The target is a DUF1844 domain-containing protein from an Acidobacteriota bacterium, and the binder is an antibody Fv with a heavy and a light chain. Everything here, structures and outcomes alike, is computed; no assay has tested any of it.

Target sequence: MADQPQITFTLFVLSLAASAEIHLGSLPPPGSDKPQPPNLKAASHLIEVLAMLKDKTSGNLDEDEERRVDSVLYDLRLRFVEASGGEKRVVEP

Starting design, heavy and light chains: VH: EVQLVESGGGLVKPGGSLKLSCAASGFTFRYFYMSWVRQTPEKRLEWVATISSRSDRIYYPDSVKGRFTISRDNAKNSLYLQMSSLRSEDTAMYYCARGAGGAAFYGYFGYWGQGTSVTVSS VL: EIVLTQSPALMAASPGEKVTITCSVSLSSSDNIFFWYQQKSETSPKPWIYGTSNLASGVPVRFSGSGSGTSYSLTISSMEAEDAATYYCQQERGDSLTFGGGTKLEIK

In silico complex, binder last:
């Protein structure tokens, strides 16, 4: 069996962030060039999962990991507000 | 399609200044972290600067910190690099690169422009 | 300061050969994120592998990435002529982004 890469907290956080970005309409899903319309319920759920992971890992993250999850949550929450506030949507070609 | 077009390169004397521009199209520019990456004549790749979607997070390596300023204008879909106190070591092809979709400083350079050449020479 | 050392700097392979390019990291971190880029003559680099082992869009399945800690690799299971290029590894750790020196891969 081929070697599997070691999963890290950062890689897991970034995979969840990418999924949230797809649901926010910022990234196209795998195998597509076009973003999908936002699914705010799914995006909100993934943001809540990330917030829960931050809470459950409190005191067990090194400085770089903590900064990473905080940055991801900050950016996703801002994008969620933009998507939910009726901001004009720019359609990618 | 995603397009990144750099401009503003040229020949400049040591100690001089130069401003690079990058025009972006084919994606929602304001959603993405943007970066400058350079390639030296020796073909080494060097990260130069990164700016977040809202310009509230900006990162530089020590080699350019204090001399280079990255900025963006989301209304014009444009990225900039103001370079000052230029040195011969700054000679390179400068690429505009699209980063992460705004969720994190991911460091993934998913799209690159064709570059603009900067030569620092007496 | 984090240093990435790629090995070898130059290699050649015949069609069908297995190719392995390595990238060593001077300091291990739990926050390491690894990427690979392919660059052909007179073109800009292209994303090739992200997150250590995930193939970028359009990358043939004969490519794979692996690694952990201080040692990461890009493998081509069966060399093809179109794979001749320069490959760069890249690390993201915290707010620092570092590239390896590159490996030029030629077809025999």
């Amino acid at each position: 069996m081929a070697d599997q890469p070691q999963i890290t907290f950062t890689l897991f956080v970034l995979s969840l962030a990418a999924s949230a970005e797809i649901h926010l309409g910022s990234l196209p899903p795998p195998g597509s060039d076009k973003p999908q319309p936002p699914n705010l319920k799914a995006a909100s759920h993934l943001i809540e999962v990330l917030a829960m992971l931050k809470d459950k890992t409190s005191g067990n993250l090194d400085e770089d990991e903590e900064r990473r999850v905080d940055s991801v949550l900050y950016d996703l929450r801002l994008r969620f507000v933009e998507a939910s506030g009726g901001e004009k949507r720019v359609v990618e070609p | 399609e995603v397009q990144l077009v750099e401009s503003g390169g040229g020949l400049v004397k040591p100690g001089g200044s130069l401003k690079l521009s990058c025009a972006a199209s084919g994606f929602t520019f304001r959603y993405f972290y943007m970066s400058w990456v350079r390639q030296t004549p020796e073909k080494r790749l060097e990260w130069v600067a990164t700016i977040s979607s809202r310009s509230d997070r900006i990162y530089y390596p020590d080699s350019v910190k204090g001399r280079f300023t990255i900025s963006r204008d989301n209304a014009k879909n444009s990225l900039y690099l103001q370079m000052s106190s230029l040195r011969s070591e700054d000679t390179a092809m400068y690429y505009c690169a699209r980063g992460a979709g705004g969720a994190a400083f991911y460091g993934y350079f998913g799209y690159w422009g064709q570059g603009t050449s900067v030569t620092v020479s007496s | 300061e984090i240093v990435l050392t790629q090995s070898p700097a130059l290699m050649a392979a015949s069609p069908g050969e297995k190719v392995t390019i390595t990238c060593s990291v001077s300091l291990s971190s739990s926050d390491n994120i690894f990427f690979w880029y392919q660059q052909k003559s007179e073109t800009s680099p292209k994303p090739w592998i992200y997150g250590t082992s995930n193939l970028a869009s359009g990358v043939p399945v004969r490519f794979s990435g692996s690694g952990s800690g201080t040692s990461y690799s890009l493998t081509i299971s069966s060399m093809e002529a179109e794979d001749a290029a320069t490959y760069y590894c890249q690390q993201e750790r915290g707010d620092s982004l570092t590239f390896g020196g590159g490996t030029k891969l030629e077809i025999k």

Residues are numbered sequentially along each chain as shown, not by an antibody scheme.

The site poses a mixed chemical problem. Helices present a greasy strip, including the target's L11, L14, A17 and A18, with L27 on a nearby loop. Around it lie charges of both signs: E21, D64, E65, D75 and E82 are acidic, while R68 and R79 are basic. A binder has to cover the strip with nonpolar surface while giving the charged residues suitable partners. In the starting model, heavy R30 and R54 form salt bridges with the target's E82, heavy R57 pairs with D75, and light D31 and E92 pair with R68. Light I33 rests against T10 and L14. Each variant below is compared with the working design, the best one so far, which at first is the starting design.

The first variant carries heavy A100Y, in CDR-H3. The old alanine has no steady contact with the target. For heavy A100Y, the predicted strength of binding grows, and the variant becomes the working design. Y100 now lies against the target's A18 and L27, and nearby heavy F105 settles on L11. Heavy Y33 and R57 lose their polar contacts with D75. A plausible reading is that a large aromatic side chain covers nonpolar surface that alanine is too small to reach.

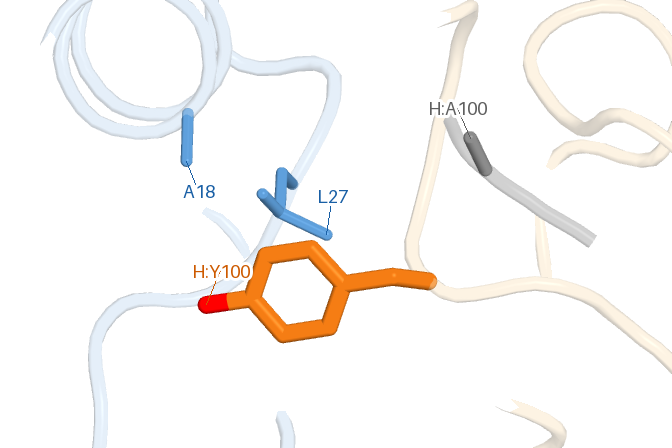
Heavy A100Y with the target's A18 and L27; the old side chain is gray, the new one orange and the target's residues blue. The close-ups each come from a single predicted structure, whose polar contacts are dashed; a bond that most other predictions lack is treated as absent in the text.

The next variant combines heavy F105I with light S30T/R93F/D95E. In the working design, heavy F105 sits on the target's L11 and L14, light S30 hydrogen-bonds to D62 and touches E65, light R93 only grazes D64 and R68, and light D95 has no steady contact. For this combination, the model expects binding to fall by a large margin, so the working design stays. The model no longer settles on a reliable placement for the binder, leaving no contacts to compare. The four substitutions came together, so the blame cannot be assigned.

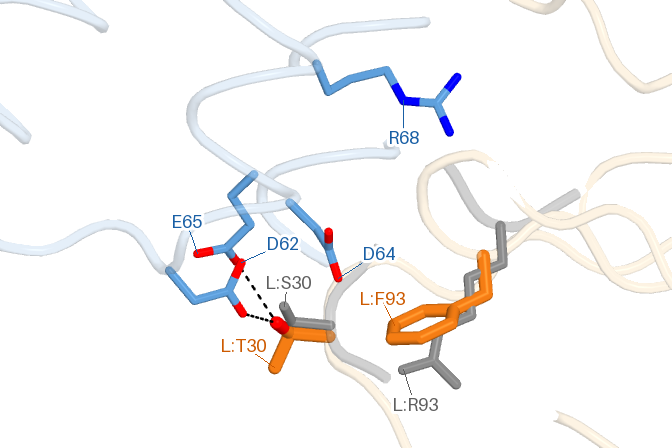
Light S30T and R93F with the target's D62, D64, E65 and R68.

Heavy F32Y changes a CDR-H1 phenylalanine that rests on the target's L27, adding one hydroxyl group to the ring. The verdict on this variant is a predicted impaired binder, and the working design is kept. Y32 makes only slight contact with L27 and P28, while heavy Y100 loses A18 and light S53 loses P5. The added polarity may suit the greasy L27 less well, though the more distant shifts could matter too.

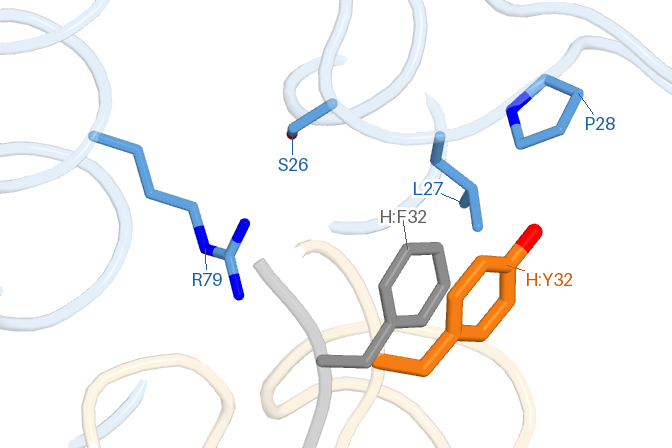
Heavy F32Y with the target's S26, L27, P28 and R79.

Another combination joins heavy D56A/F105M with light I33H/S53W. Heavy D56 hydrogen-bonds to the target's Y74, heavy F105 covers L11 and L14, light I33 touches T10, L11 and L14, and light S53 sits on P5. In summary, this is a large predicted setback, and the working design remains. W53 does reach L11 as well as P5, but M105 has no steady contact, H33 keeps only L14, and A56 merely grazes Y74. Much of the nonpolar contact around L11 and L14 is thinned, which may contribute, but no single substitution can be held responsible.

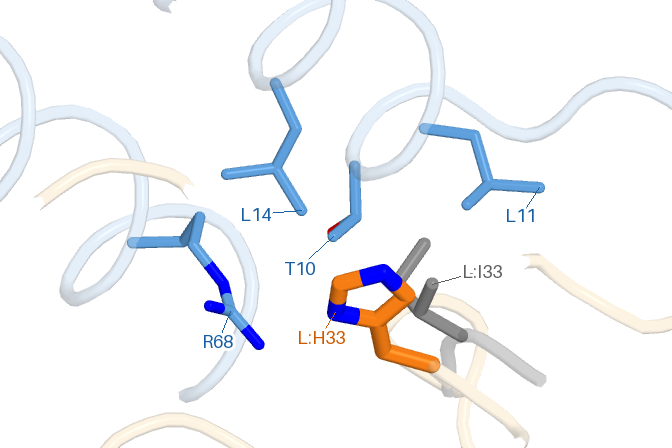
Light I33H with the target's T10, L11, L14 and R68.

Light S57R places a long, positively charged side chain in CDR-L2, where the serine has no steady contact with the target. For light S57R, the predicted strength of binding persists, and the variant is not carried forward. R57 forms a salt bridge with the target's D33. One inference is that the new attraction is offset by the cost of taking two charged groups out of water.

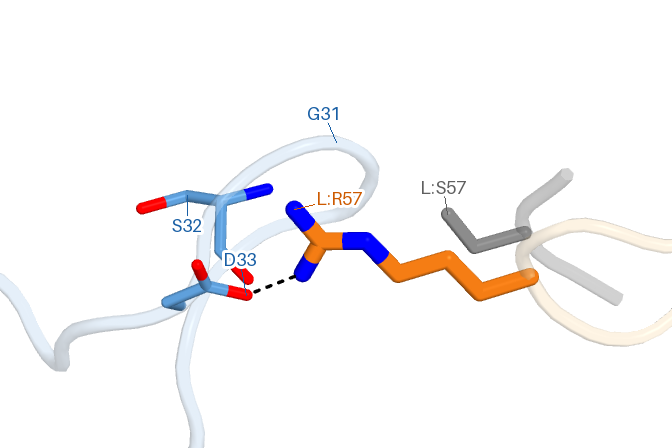
Light S57R with the target's G31, S32 and D33.

Heavy Y31L acts in CDR-H1. The tyrosine rests against the target's S26, and its backbone hydrogen-bonds to R79. For heavy Y31L, the model expects binding to fall, so the working design stands. The backbone bond to R79 survives, as it does not depend on the side chain, but the contact with S26 goes. Leucine has neither the ring nor the hydroxyl of tyrosine, which probably makes it a poorer match for this partly polar edge.

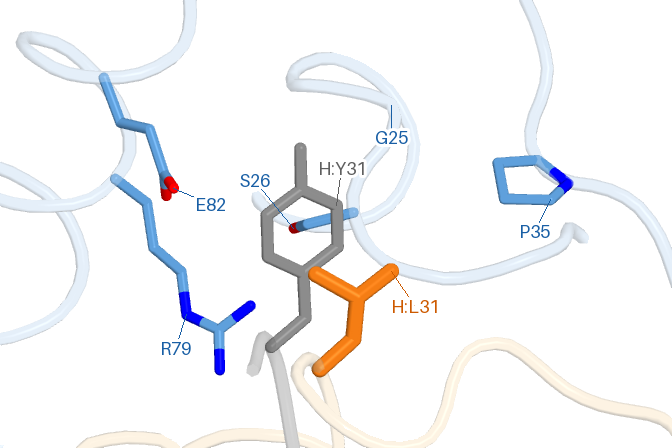
Heavy Y31L with the target's G25, S26, P35, R79 and E82.

Heavy F105Y tests the CDR-H3 phenylalanine by itself. F105 covers the target's L11 and L14, and tyrosine keeps the ring while adding a hydroxyl. This variant is predicted to be an impaired binder, and F105 stays in the working design. Y105 keeps L14 but loses L11; heavy A104 also leaves L14, and light E92 no longer rests on R68. The likely reason is that a polar group is unwelcome against two leucines.

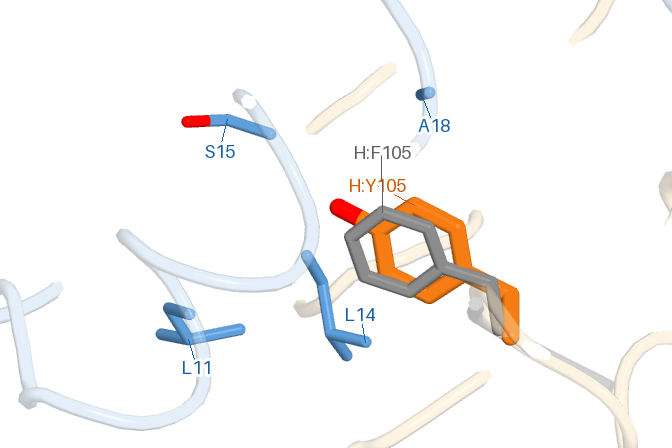
Heavy F105Y with the target's L11, L14, S15 and A18.

Heavy G101M replaces a CDR-H3 glycine that lightly touches the target's E21, L27 and R79. In summary, heavy G101M is a predicted setback, and the working design is unchanged. M101 does rest on L27, and heavy R57 regains a salt bridge with D75. However, Y100 loses A18 and the backbone of G102 loses its hydrogen bond to E21. The added bulk may disturb neighbors that were already well placed.

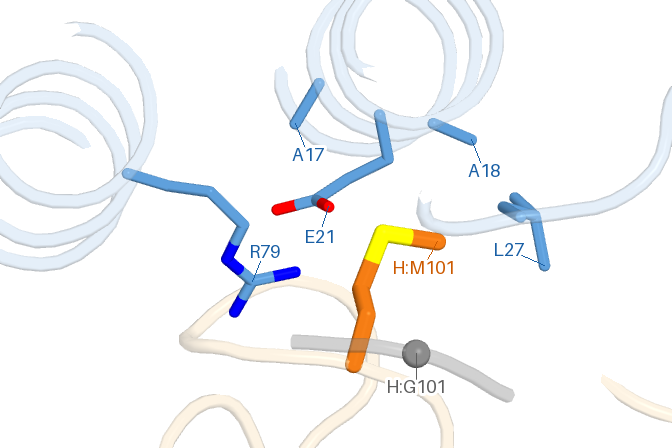
Heavy G101M with the target's A17, A18, E21, L27 and R79.

Light I33V trims one carbon from a CDR-L1 side chain that touches the target's T10, L11 and L14. For light I33V, the predicted strength of binding grows, and the variant becomes the working design. V33 keeps both leucines but gives up T10, and heavy F105 loses L11. The contacts do not explain the gain; perhaps the smaller side chain simply fits with less crowding.

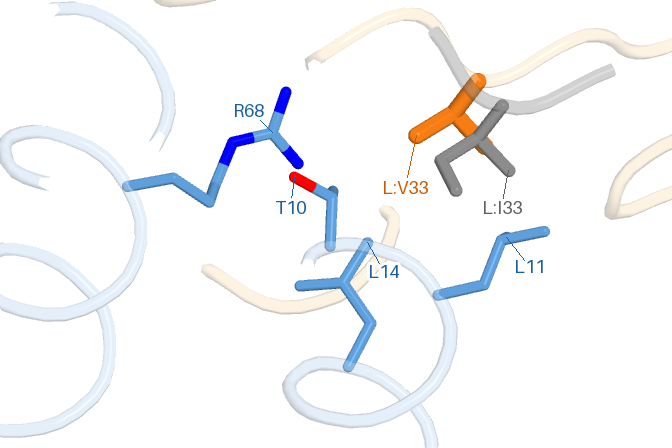
Light I33V with the target's T10, L11, L14 and R68.

Heavy R54D reverses a charge in CDR-H2, where the arginine now only grazes the target's L78 and E82. For heavy R54D, the model expects binding to hold, and the working design keeps R54. D54 hydrogen-bonds to Y74 and rests on L78, and heavy Y33 gains contact with D75, while Y100 loses A18. The new polar contacts may make up for placing a negative charge near acidic E82.

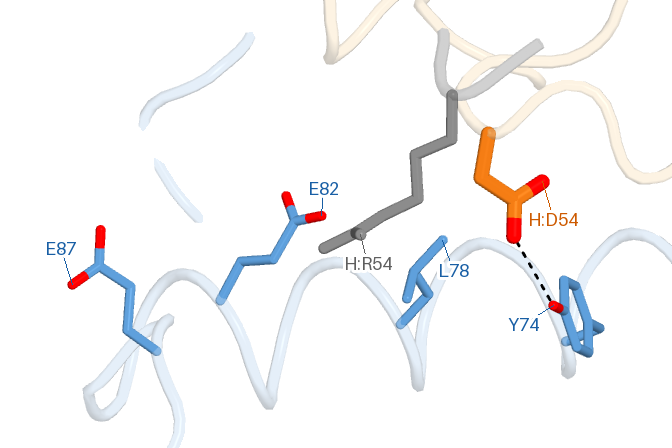
Heavy R54D with the target's Y74, L78, E82 and E87.

The next variant joins heavy Y31S/Y33H/R57S with light V33I. Heavy Y31 touches the target's S26 and bonds to R79 through its backbone, Y33 grazes D75, R57 hydrogen-bonds to S71 and lies against S71 and Y74, and light V33 covers L11 and L14. The verdict is a severely impaired binder by prediction, and the working design stays. S31 hydrogen-bonds to E82 and H33 to D75, yet S57 has no steady contact, and light I33 trades L11 for T10. Losing the reach and charge of R57 is a plausible factor, but the combination does not isolate it.

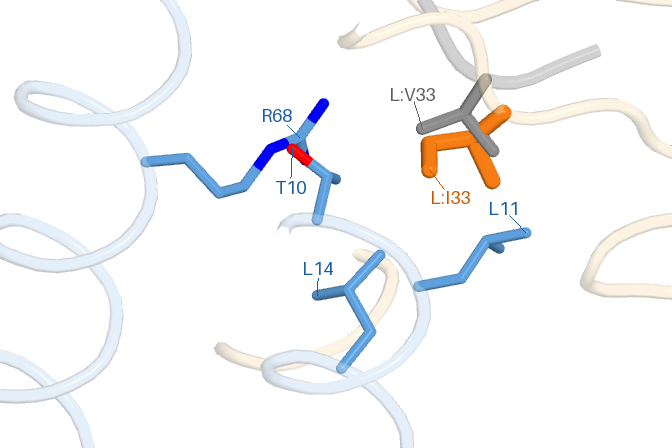
Light V33I with the target's T10, L11, L14 and R68.

Light D31Q removes a negative charge from CDR-L1. D31 forms a salt bridge with the target's R68, hydrogen-bonds to T10 and touches D64. In summary, light D31Q is a large predicted setback, and D31 remains. Q31 still hydrogen-bonds to T10 and adds a bond to E65, but the salt bridge is gone, and light S30 loses D62 and E65. Neutral glutamine cannot replace the charge attraction to R68, which is the likeliest reason for the fall.

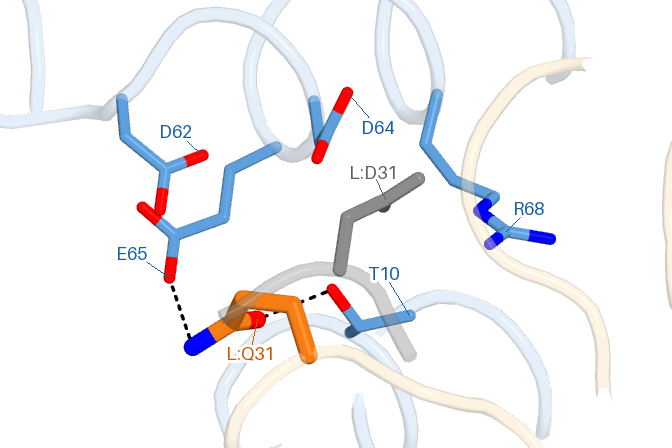
Light D31Q with the target's T10, D62, D64, E65 and R68.

Light R93N swaps a charged CDR-L3 side chain for a shorter, neutral one. In this working design, R93 forms a salt bridge with the target's D64. For light R93N, the predicted strength of binding shrinks, and the working design is retained. N93 only grazes D64 and R68, and heavy A104 loses L14, despite new contacts from heavy Y31 to R79 and from Y33 to D75. Loss of the charge pairing is a reasonable explanation.

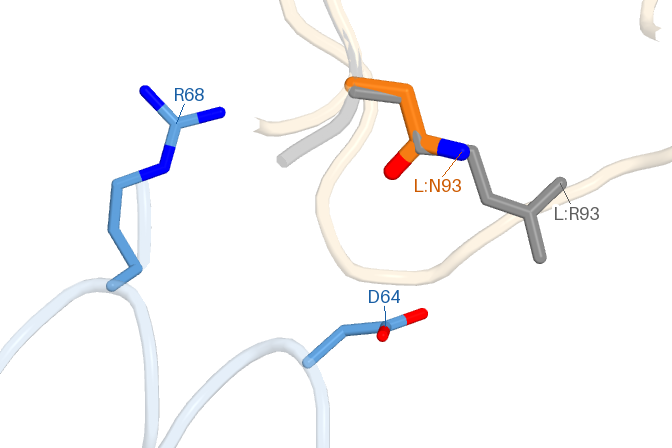
Light R93N with the target's D64 and R68.

Another variant combines heavy F32Y/G102S/Y106T with light N32S. F32 grazes the target's S26 and R79, the backbone of G102 hydrogen-bonds to E21, and neither heavy Y106 nor light N32 has a steady contact. For this combination, the model expects binding to rise, and all four substitutions enter the working design. S102 keeps the backbone bond and adds one from its side chain to E21. Y32 lightly touches S26, L27 and P28, while T106 and S32 remain without steady contact. Heavy R57 also regains its salt bridge with D75. The extra bond to E21 may help, but the gain belongs to the group.

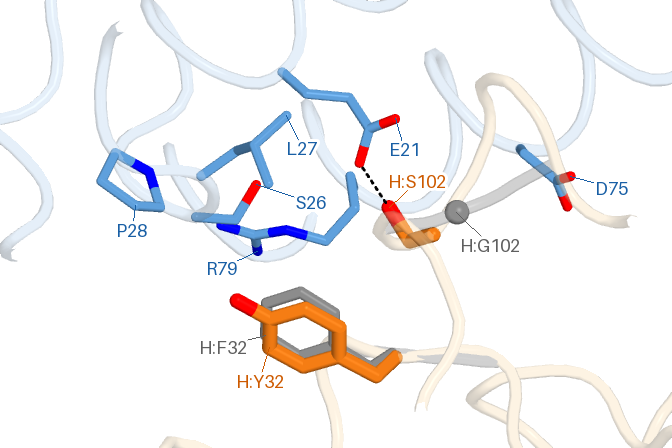
Heavy G102S and F32Y with the target's E21, S26, L27, P28, D75 and R79.

Heavy D56S shortens a CDR-H2 side chain and removes its charge. D56 hydrogen-bonds to the target's Y74. The verdict on this variant is a predicted equivalent binder, so D56 stays. S56 only grazes Y74, which suggests that this hydrogen bond contributes little overall.

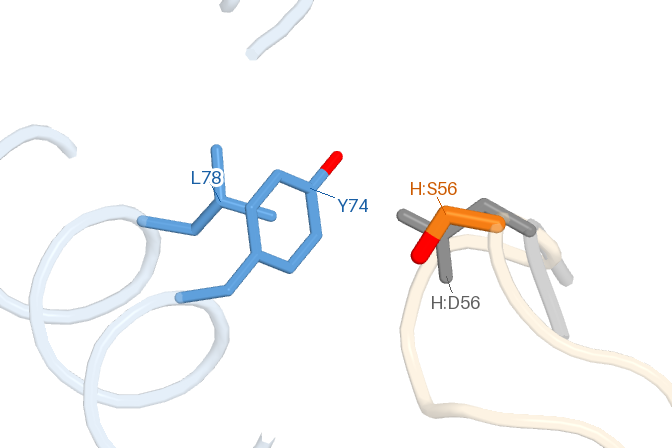
Heavy D56S with the target's Y74 and L78.

Heavy G101F puts an aromatic ring where the glycine lightly touches the target's E21. In summary, heavy G101F is a predicted setback, and glycine is kept. F101 lies against A18, E21 and L27, but Y100 loses A18 and heavy Y31 exchanges S26 for E82. The big ring may be competing with Y100 for the same nonpolar patch.

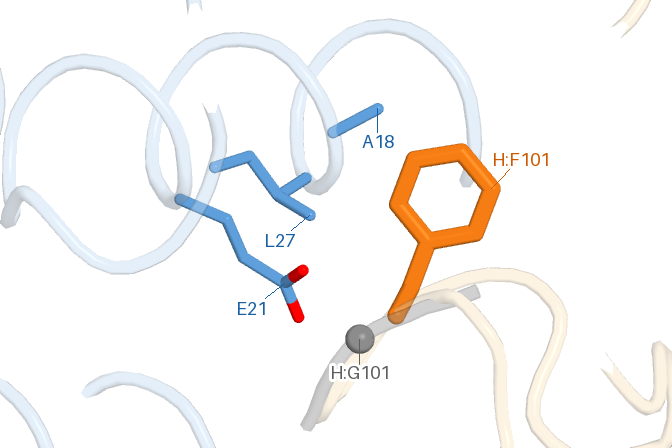
Heavy G101F with the target's A18, E21 and L27.

Light R93N is tried again, now in a working design where R93 has no steady contact with the target. For light R93N in this setting, the predicted strength of binding persists, and the working design stays as it is. N93 grazes D64, and light S30 touches E65. With no salt bridge in place to lose, the substitution probably has little to cost.

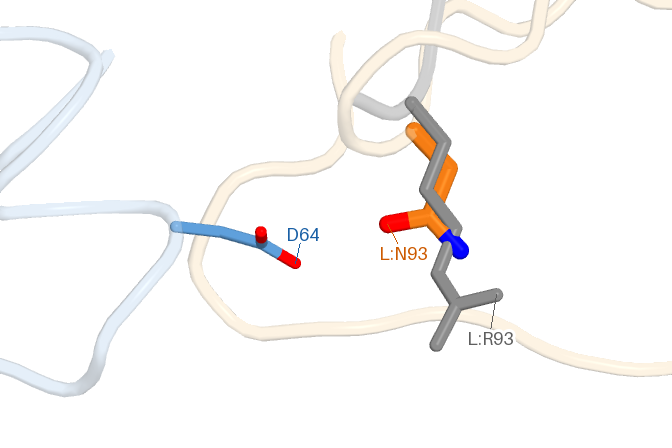
Light R93N with the target's D64.

The best design overall therefore carries heavy F32Y/A100Y/G102S/Y106T and light N32S/I33V, with a large predicted improvement over the start.

Final design, heavy and light chains: VH: EVQLVESGGGLVKPGGSLKLSCAASGFTFRYYYMSWVRQTPEKRLEWVATISSRSDRIYYPDSVKGRFTISRDNAKNSLYLQMSSLRSEDTAMYYCARGYGSAAFTGYFGYWGQGTSVTVSS VL: EIVLTQSPALMAASPGEKVTITCSVSLSSSDSVFFWYQQKSETSPKPWIYGTSNLASGVPVRFSGSGSGTSYSLTISSMEAEDAATYYCQQERGDSLTFGGGTKLEIK

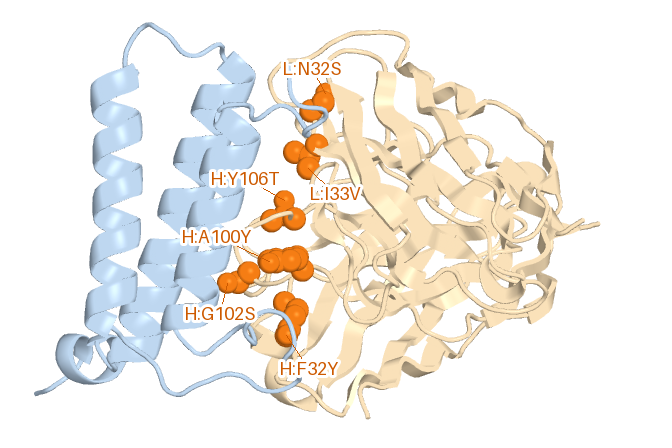
The whole final complex, with the target pale blue, the binder pale orange and the side chains that differ from the start shown as orange spheres.

What does this target want from a binder? For the greasy strip, the predictions favor a large aromatic at heavy 100, against A18 and L27, and phenylalanine at heavy 105, against L14. Tyrosine at 105 is predicted to be worse on its own, and isoleucine and methionine appear only in failing combinations. Light 33 favors compact, nonpolar valine. Heavy 101 is best left as glycine, since both larger side chains tried there weaken predicted binding.

Among the charged residues, the clearest need is a negative charge at light 31 to pair with R68. Heavy Y31 is favored over leucine beside S26 and R79. Heavy R57 reaches S71, Y74 and D75 and looks worth keeping, though its loss was tested only alongside other changes. Serine at heavy 102 can bond to E21, with the same caution about credit.

Other positions are more forgiving or depend on context. Heavy 54 accepts aspartate, heavy 56 accepts serine, and light 57 gains nothing overall from a new salt bridge. Light R93 matters when it pairs with D64 and little when it does not. Heavy F32Y is unfavorable alone yet part of a favorable group, so it deserves retesting in each new background. Above all, the predictions warn against polar groups facing L11 and L14, bulk at heavy 101 and loss of the charge that answers R68. They also show that a new contact is no guarantee of a stronger predicted binder.